# Nanobody variants against a cyanobacterial tetratricopeptide repeat protein

The target is a tetratricopeptide repeat protein from Cyanophyceae: ISLNNLAELYCSIGRYNEAEPLFQQALELRKRLLGDNHHNVATSLNNLALLYCSTKRYSEAKLLFEEALAICERTLGIGHPNTMRVRHNFAWFLREAYR

The starting nanobody, numbered sequentially along its chain: EVQLVESGGGVVQPGRSLRLSCAASGFTISFSEMHWVRQAPGKGLEWIGNIYMDGSWAYNPSLKSLVTISRDDSTNTLYLQMNSLRAEDTAIYYCAKGNRFGRSPSPLENIEYWGKGTLVTVSS

Predicted structure:
């Protein structure tokens, strides 16, 4: 079972403190194996950003969404499904943070 | 327990419009990426489109007919509006809950839960 899938499970049952280190480990592993500018790194950044939004760490989430979106647009293009997901997650986050 | 219950299917004449509903329970629909998927007789699954957490939506550009996906957060209900229906639109239509964390660029691979489906038959 990948670290990402286990972290998603912990988030789905509200165990955010257990999910965070798994998302961080997945992010670090992907950076080491794939390089900092790989689209799977952007997916990990997006997932960590969503966790930080759930725990009200909005400034940290914002930075992660910005980096994730930049990588996706550069590597996958504006119309790619992962780019769209990150863009709309970021838009959702901005509404929640300034509600 | 996550449940997705589709309704609104049935027999319709070509050229008519139909709105499908999906009542969701066990989760808040606006905190998930929601999908519509269909399966025509003897065919594979065809992704129709999704609605994102922020309420924006996208559809499969390969579809010949425009569809509209919307949701009502107050009733936790997802909708699919189909216009100018043709015989080729005959299918079982599924409501589906996606993972907001995303695992794959393929939309079907991100689906966590499926509804039972509702049959739409377009026939004169």
């Amino acid at each position: 079972i990948s670290l990402n899938n286990l972290a998603e499970l912990y988030c789905s049952i509200g165990r955010y403190n257990e999910a965070e280190p798994l998302f961080q480990q997945a992010l670090e592993l992907r950076k080491r194996l794939l390089g900092d500018n790989h689209h799977n790194v952007a997916t990990s950044l997006n997932n960590l950003a969503l966790l930080y939004c759930s725990t009200k760490r909005y400034s940290e989430a914002k930075l992660l969404f910005e980096e994730a979106l930049a990588i996706c647009e550069r590597t996958l293009g504006i119309g790619h499904p992962n780019t769209m997901r990150v863009r709309h997650n970021f838009a959702w986050f901005l509404r929640e943070a300034y509600r | 327990e996550v449940q997705l219950v589709e309704s609104g299917g049935g027999v319709v004449q070509p050229g008519r419009s139909l709105r499908l509903s999906c009542a969701a329970s066990g989760f808040t629909i606006s905190f998930s990426e929601m999908h519509w998927v269909r399966q025509a007789p003897g065919k594979g699954l065809e992704w129709i489109g999704n609605i994102y957490m922020d309420g924006s939506w996208a559809y499969n550009p390969s579809l010949k007919s425009l569809v509209t996906i919307s949701r009502d957060d107050s009733t936790n209900t997802l909708y699919l509006q189909m216009n100018s229906l043709r015989a080729e639109d005959t299918a079982i239509y599924y409501c589906a809950k996606g993972n907001r964390f995303g695992r794959s660029p393929s939309p079907l691979e991100n689906i966590e839960y499926w509804g039972k489906g509702t049959l739409v038959t377009v026939s004169s």

All structures and effects on binding are computed predictions, not measurements.

1. Let's talk about G102L. It is predicted to help binding. Glycine at this CDR3 position only grazes the target, whereas leucine packs against target T43, N46 and R85 and makes a backbone hydrogen bond to N47. The side chain probably fills vacant space. Binder M53 also gains contact with target N89, and binder N99 a backbone hydrogen bond to target R85. This mutant becomes the reference, on which the next substitutions are made and judged.

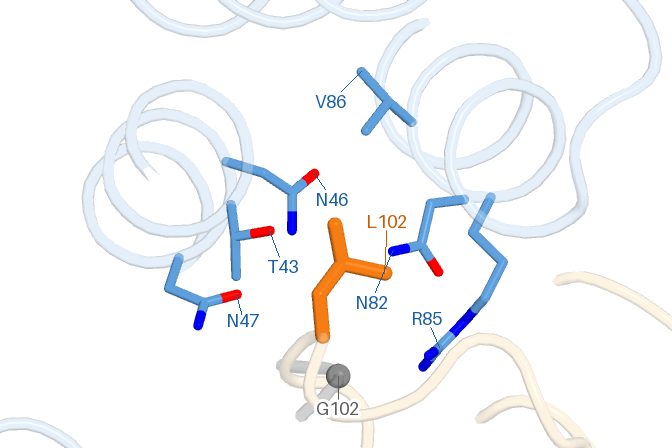
G102L, with the old residue in gray, the new one in orange, and target residues including T43, N46, N47 and R85 in blue. Each close-up shows one of several predicted models, with close polar atoms joined by dashes; the text goes by what most predictions agree on, which may be fewer bonds.

2. Following D54G, the binder is expected to bind far less tightly. In CDR2, the aspartate hydrogen-bonds to target H88, rests against H88, A91 and W92, and makes a backbone hydrogen bond to R95. Glycine manages only a backbone bond to H88. New contacts from binder M53 and R100 apparently cannot compensate, and the reference keeps D54.

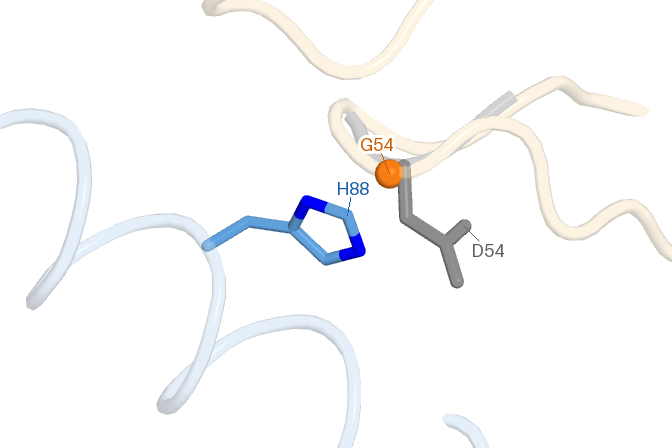
D54G beside target H88, with the old binder laid onto the new pose.

3. The P105S substitution leaves predicted affinity about the same. Proline in CDR3 lies against target H80 and P81, while serine merely brushes these and N82. That packing seems to contribute little. The reference is unchanged.

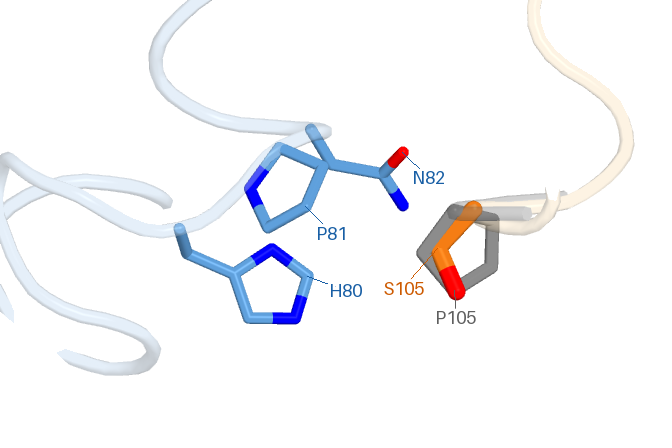
P105S with target H80, P81 and N82.

4. So, the M53F/D54Y mutant versus the reference: the mutant is predicted to bind far more weakly. Binder M53 ordinarily contacts target N89 and W92, next to D54 and its bond to target H88. With aromatic rings at both positions, the binder cannot be placed reliably. Crowding or loss of the aspartate could be responsible, and neither substitution is kept.

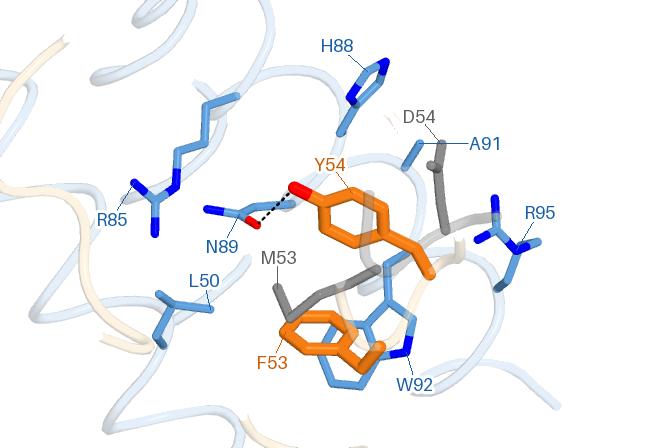
M53F and D54Y with target residues including H88, N89, W92 and R95.

5. Consider Y52R with P105L. The pair greatly hurts predicted binding and is dropped. In the reference, CDR2 residue Y52 lies against target M84, R85 and H88, and binder P105 against target H80 and P81. The mutant has no dependable pose, so repulsion between the new arginine and target R85 is only a plausible guess.

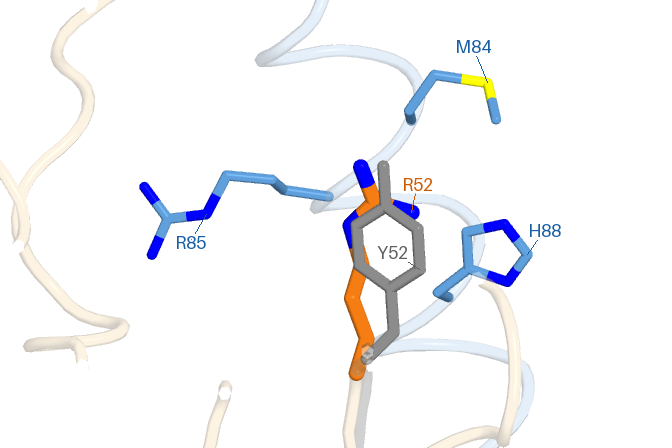
Y52R near target M84, R85 and H88, with the mutant laid onto the earlier pose.

6. Following Y52V, the binder is expected to hold the target much less tightly. Its placement is again uncertain, but here a lone substitution is responsible. Valine is hydrophobic yet probably too short to cover target M84, R85 and H88 as the tyrosine ring does. Y52 stays.

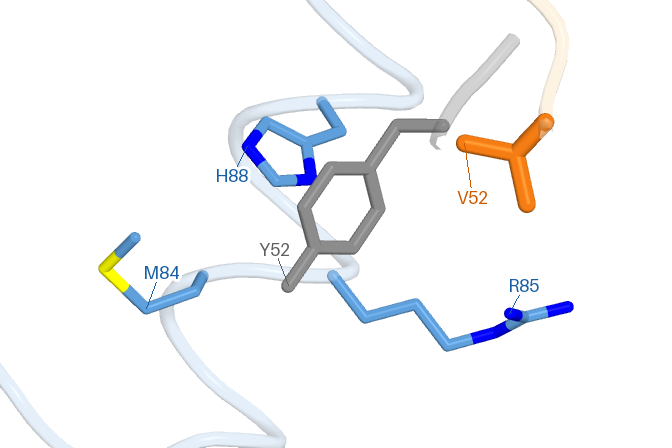
Y52V with target M84, R85 and H88.

7. The L102D substitution compromises predicted affinity. Aspartate retains the backbone bond to target N47 and the packing on R85, and even forms a salt bridge with R85. However, contact with target T43 and N46 disappears, as does the backbone bond from binder N99. An ion pair may not repay lost packing and the cost of stripping water from a charge. The reference keeps L102.

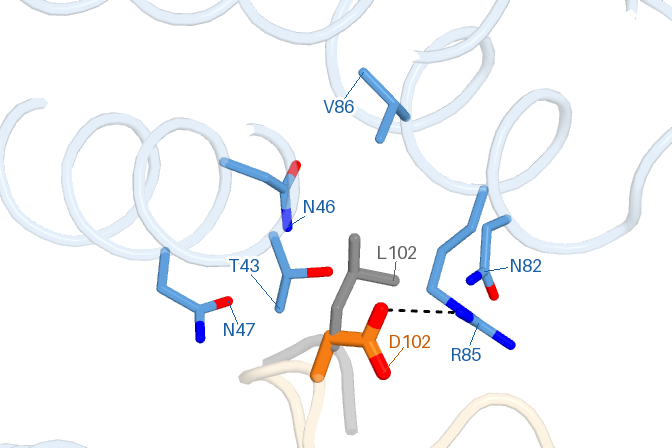
L102D with target residues including T43, N46, N47 and R85.

8. Y52F/P105N versus the reference: the mutant is modelled as the weaker binder and is set aside. Phenylalanine keeps the tyrosine's partners and adds target P81, while asparagine leaves target H80 and P81 and only skims N82. The pose shifts: binder R100 gains contacts, but F31 and M53 both lose target W92, and M53 also loses N89. This may explain the decline, though neither substitution can be singled out.

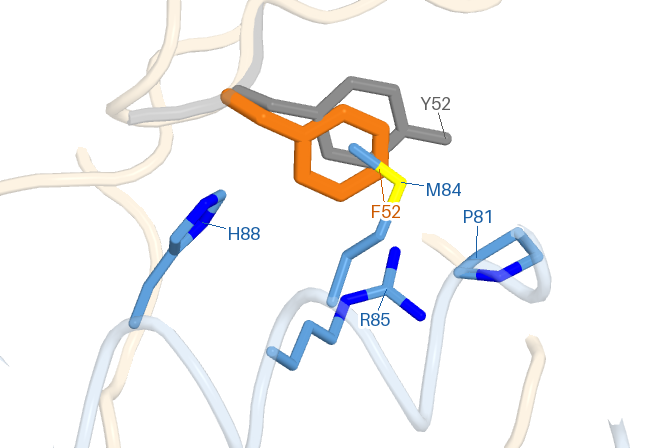
Y52F with target P81, M84, R85 and H88, the old binder laid onto the new pose.

9. Let's turn to S56E with N99R. Together they help predicted binding. Glutamate in CDR2 packs against target H88, as serine did. Arginine in CDR3 gives up the backbone bond to target R85 and just reaches E8. Elsewhere, binder R103 gains packing and a hydrogen bond with target N5, and binder N110 meets target R85. The benefit may therefore be indirect, and its source within the pair is unclear. Both substitutions enter the reference.

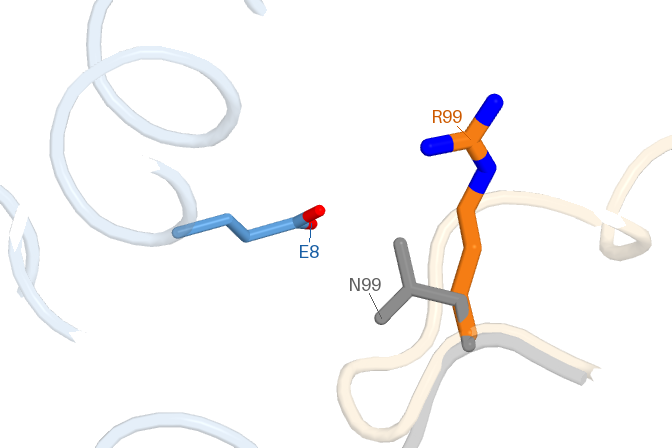
N99R with target E8.

10. Following P107R, the binder is expected to bind about as tightly as the reference. This CDR3 proline has no stable contact, and arginine reaches target P81. As at position 105, touching this patch seems to matter little. The substitution is not carried forward.

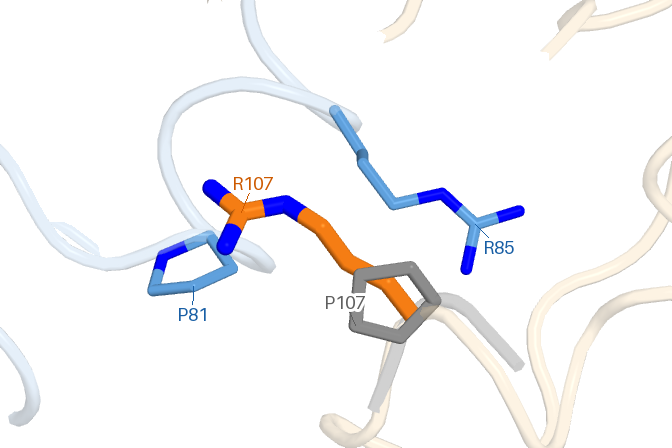
P107R with target P81 and R85.

11. The M53F/F101Y combination lowers computed affinity. Phenylalanine at 53 still meets target N89 and W92, and tyrosine at CDR3 position 101 still sits among target E8, C11, F23, N47 and L50. Binder E112 comes near the like-charged target E8, but the contacts do not clearly explain the loss. A stiffer side chain at 53 or a hydroxyl at 101 may fit less well. Neither is kept.

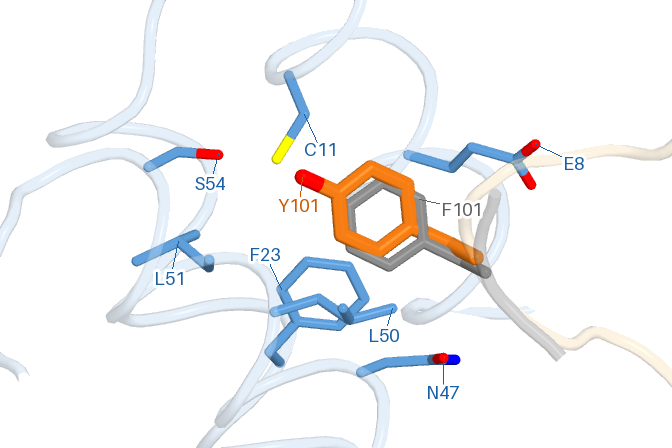
F101Y with target residues including E8, C11, F23, N47 and L50.

12. So, R99P versus the reference: the mutant is predicted to bind far more weakly. Arginine only grazes target E8, and proline only grazes target H88, so direct contacts say little. Binder M53 loses target N89, however, and binder R103 loses target N5. Proline restricts the backbone and lacks an amide hydrogen, which may distort CDR3. R99 stays.

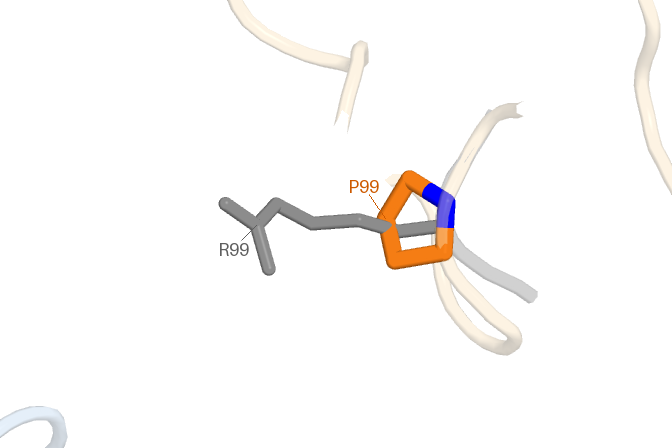
R99P, with the old binder laid onto the new pose and no target residue close enough to draw.

13. Now take F101W with S104G. The pair hurts predicted binding. Tryptophan keeps the phenylalanine's neighbours and adds a hydrogen bond to the backbone of target N47, while glycine loses the serine's backbone bond to target R85. Binder R99 gains a salt bridge to target E8, but binder L102 and N110 lose their packing on target N46 and R85, respectively. A bulkier ring or a looser loop could unsettle CDR3. The reference stands.

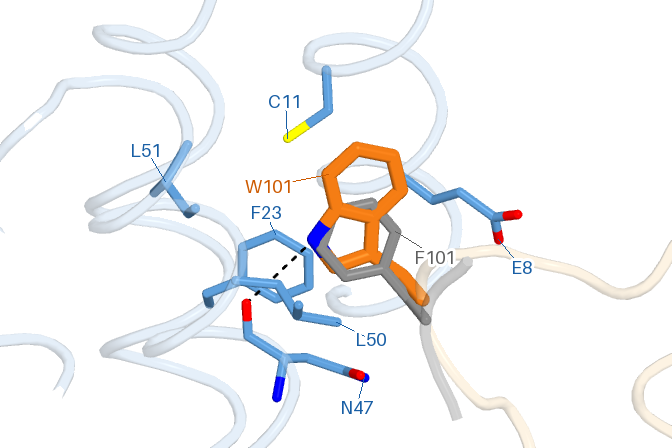
F101W with target residues including C11, F23, N47 and L50.

14. Following F31N and D54Q, the binder is expected to bind far less tightly. Asparagine in CDR1 gives up the ring's contact with target W92. Glutamine, longer than aspartate and uncharged, only skims target H88, A91, W92 and R95. Both changes probably loosen the hold on this helix, despite a new hydrogen bond from binder E56 to target H88. Neither is retained.

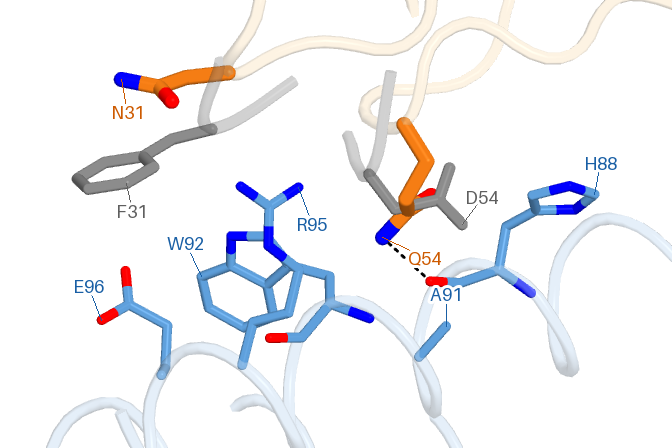
F31N and D54Q with target H88, A91, W92, R95 and E96.

15. The F31K substitution compromises predicted affinity. Phenylalanine lies against target W92, whereas lysine finds no steady partner, and binder R103 also stops packing against target N5. A flexible, charged chain seems a poor replacement for a ring beside tryptophan. F31 stays.

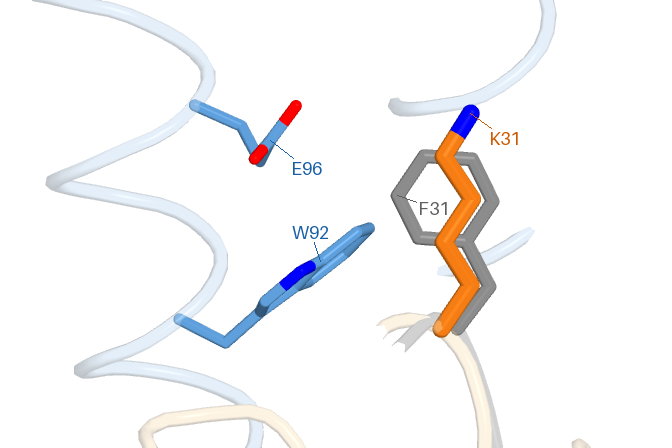
F31K with target W92 and E96.

16. L102Q/R103F versus the reference: the mutant is predicted to bind tighter. Position 103 leaves target N5 and its salt bridge with E8, and the new ring packs against target T43, N46, N82, R85 and V86. Glutamine at 102 trades the leucine's contacts for a backbone bond to target R85. Binder R99 now forms a salt bridge with target E8, and binder S30 a backbone bond to target W92. The loop appears to redistribute its roles, with F103 covering the patch that leucine vacates. Both substitutions join the reference, and the gain belongs to the pair.

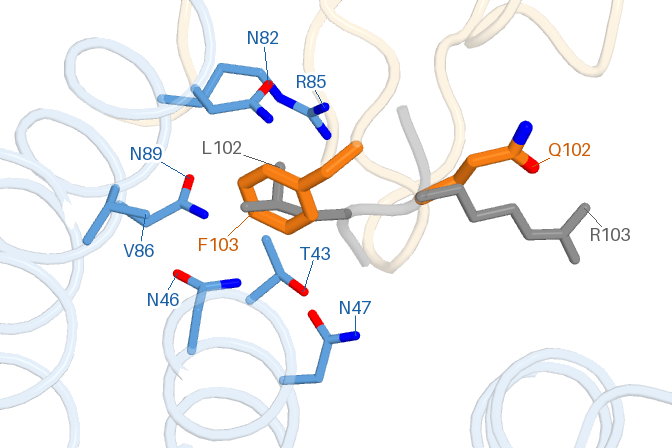
L102Q and R103F with target residues including T43, N46, N82, R85 and V86.

17. Let's look at R99K with S104A. The pair greatly hurts predicted binding. Lysine keeps the charge but loses the arginine's packing and salt bridge with target E8 and its backbone bond to R85. Alanine, like serine, hardly touches target N82 and R85. Binder Q102 loses its backbone bond, and F103 slips from target N82 and V86. Either substitution could be disturbing the loop, and neither is kept.

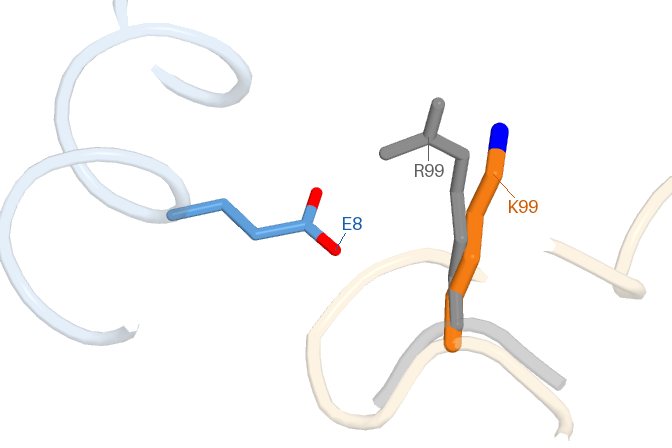
R99K with target E8.

18. Following S30F and F101N, the binder is expected to bind much less tightly, and no reliable pose emerges. In the reference, binder S30 makes a backbone bond to target W92, and binder F101 nestles among target E8, C11, F23, N47 and L50. Small, polar asparagine probably suits that partly hydrophobic pocket poorly, though added bulk at 30 may also contribute. The reference is unchanged.

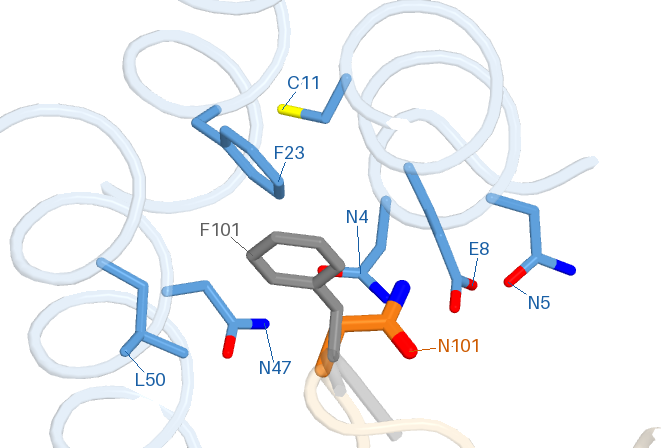
F101N near target E8, C11, F23, N47 and L50, with the mutant laid onto the earlier pose.

The best design overall is mutant 16, which differs from the start by S56E, N99R, G102Q and R103F and is predicted to bind far better: EVQLVESGGGVVQPGRSLRLSCAASGFTISFSEMHWVRQAPGKGLEWIGNIYMDGEWAYNPSLKSLVTISRDDSTNTLYLQMNSLRAEDTAIYYCAKGRRFQFSPSPLENIEYWGKGTLVTVSS

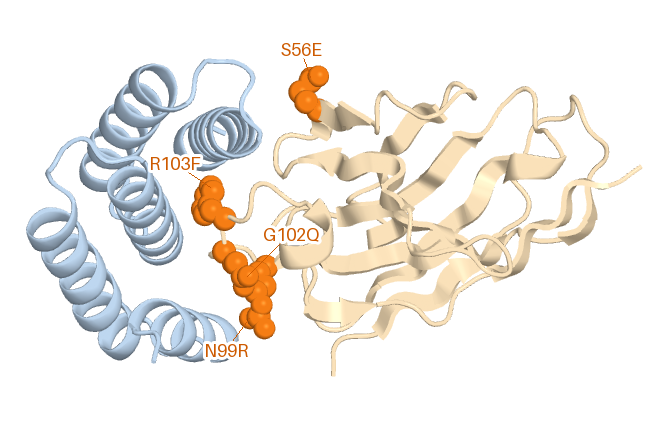
The final complex, with the target in pale blue, the binder in pale orange and the side chains that differ from the start as orange spheres.

The predictions favor a binder that holds the target helix bearing R85, H88 and W92. Binder E33 pairs its negative charge with R85, aromatic F31 and flexible M53 lie against W92, and the ring of Y52 covers M84, R85 and H88. Short, acidic D54 bonds to target H88, and every mutant lacking it fares far worse.

In CDR3, the predictions favor phenylalanine at 101 for the pocket by target C11, F23 and L50, and arginine at 99 near target E8. They also favor a hydrophobic side chain against target T43, N46 and R85, supplied by L102 or, better, by F103 alongside Q102. Positions 105 and 107 tolerate the single substitutions tried.

The changes to avoid are removing the rings at 31 or 52, replacing D54, and placing proline at 99 or aspartate at 102. Replacing F101 or putting lysine at 99 also looks unfavorable, though that evidence comes only from paired substitutions. A new salt bridge or hydrogen bond does not assure a predicted gain when nearby packing is lost.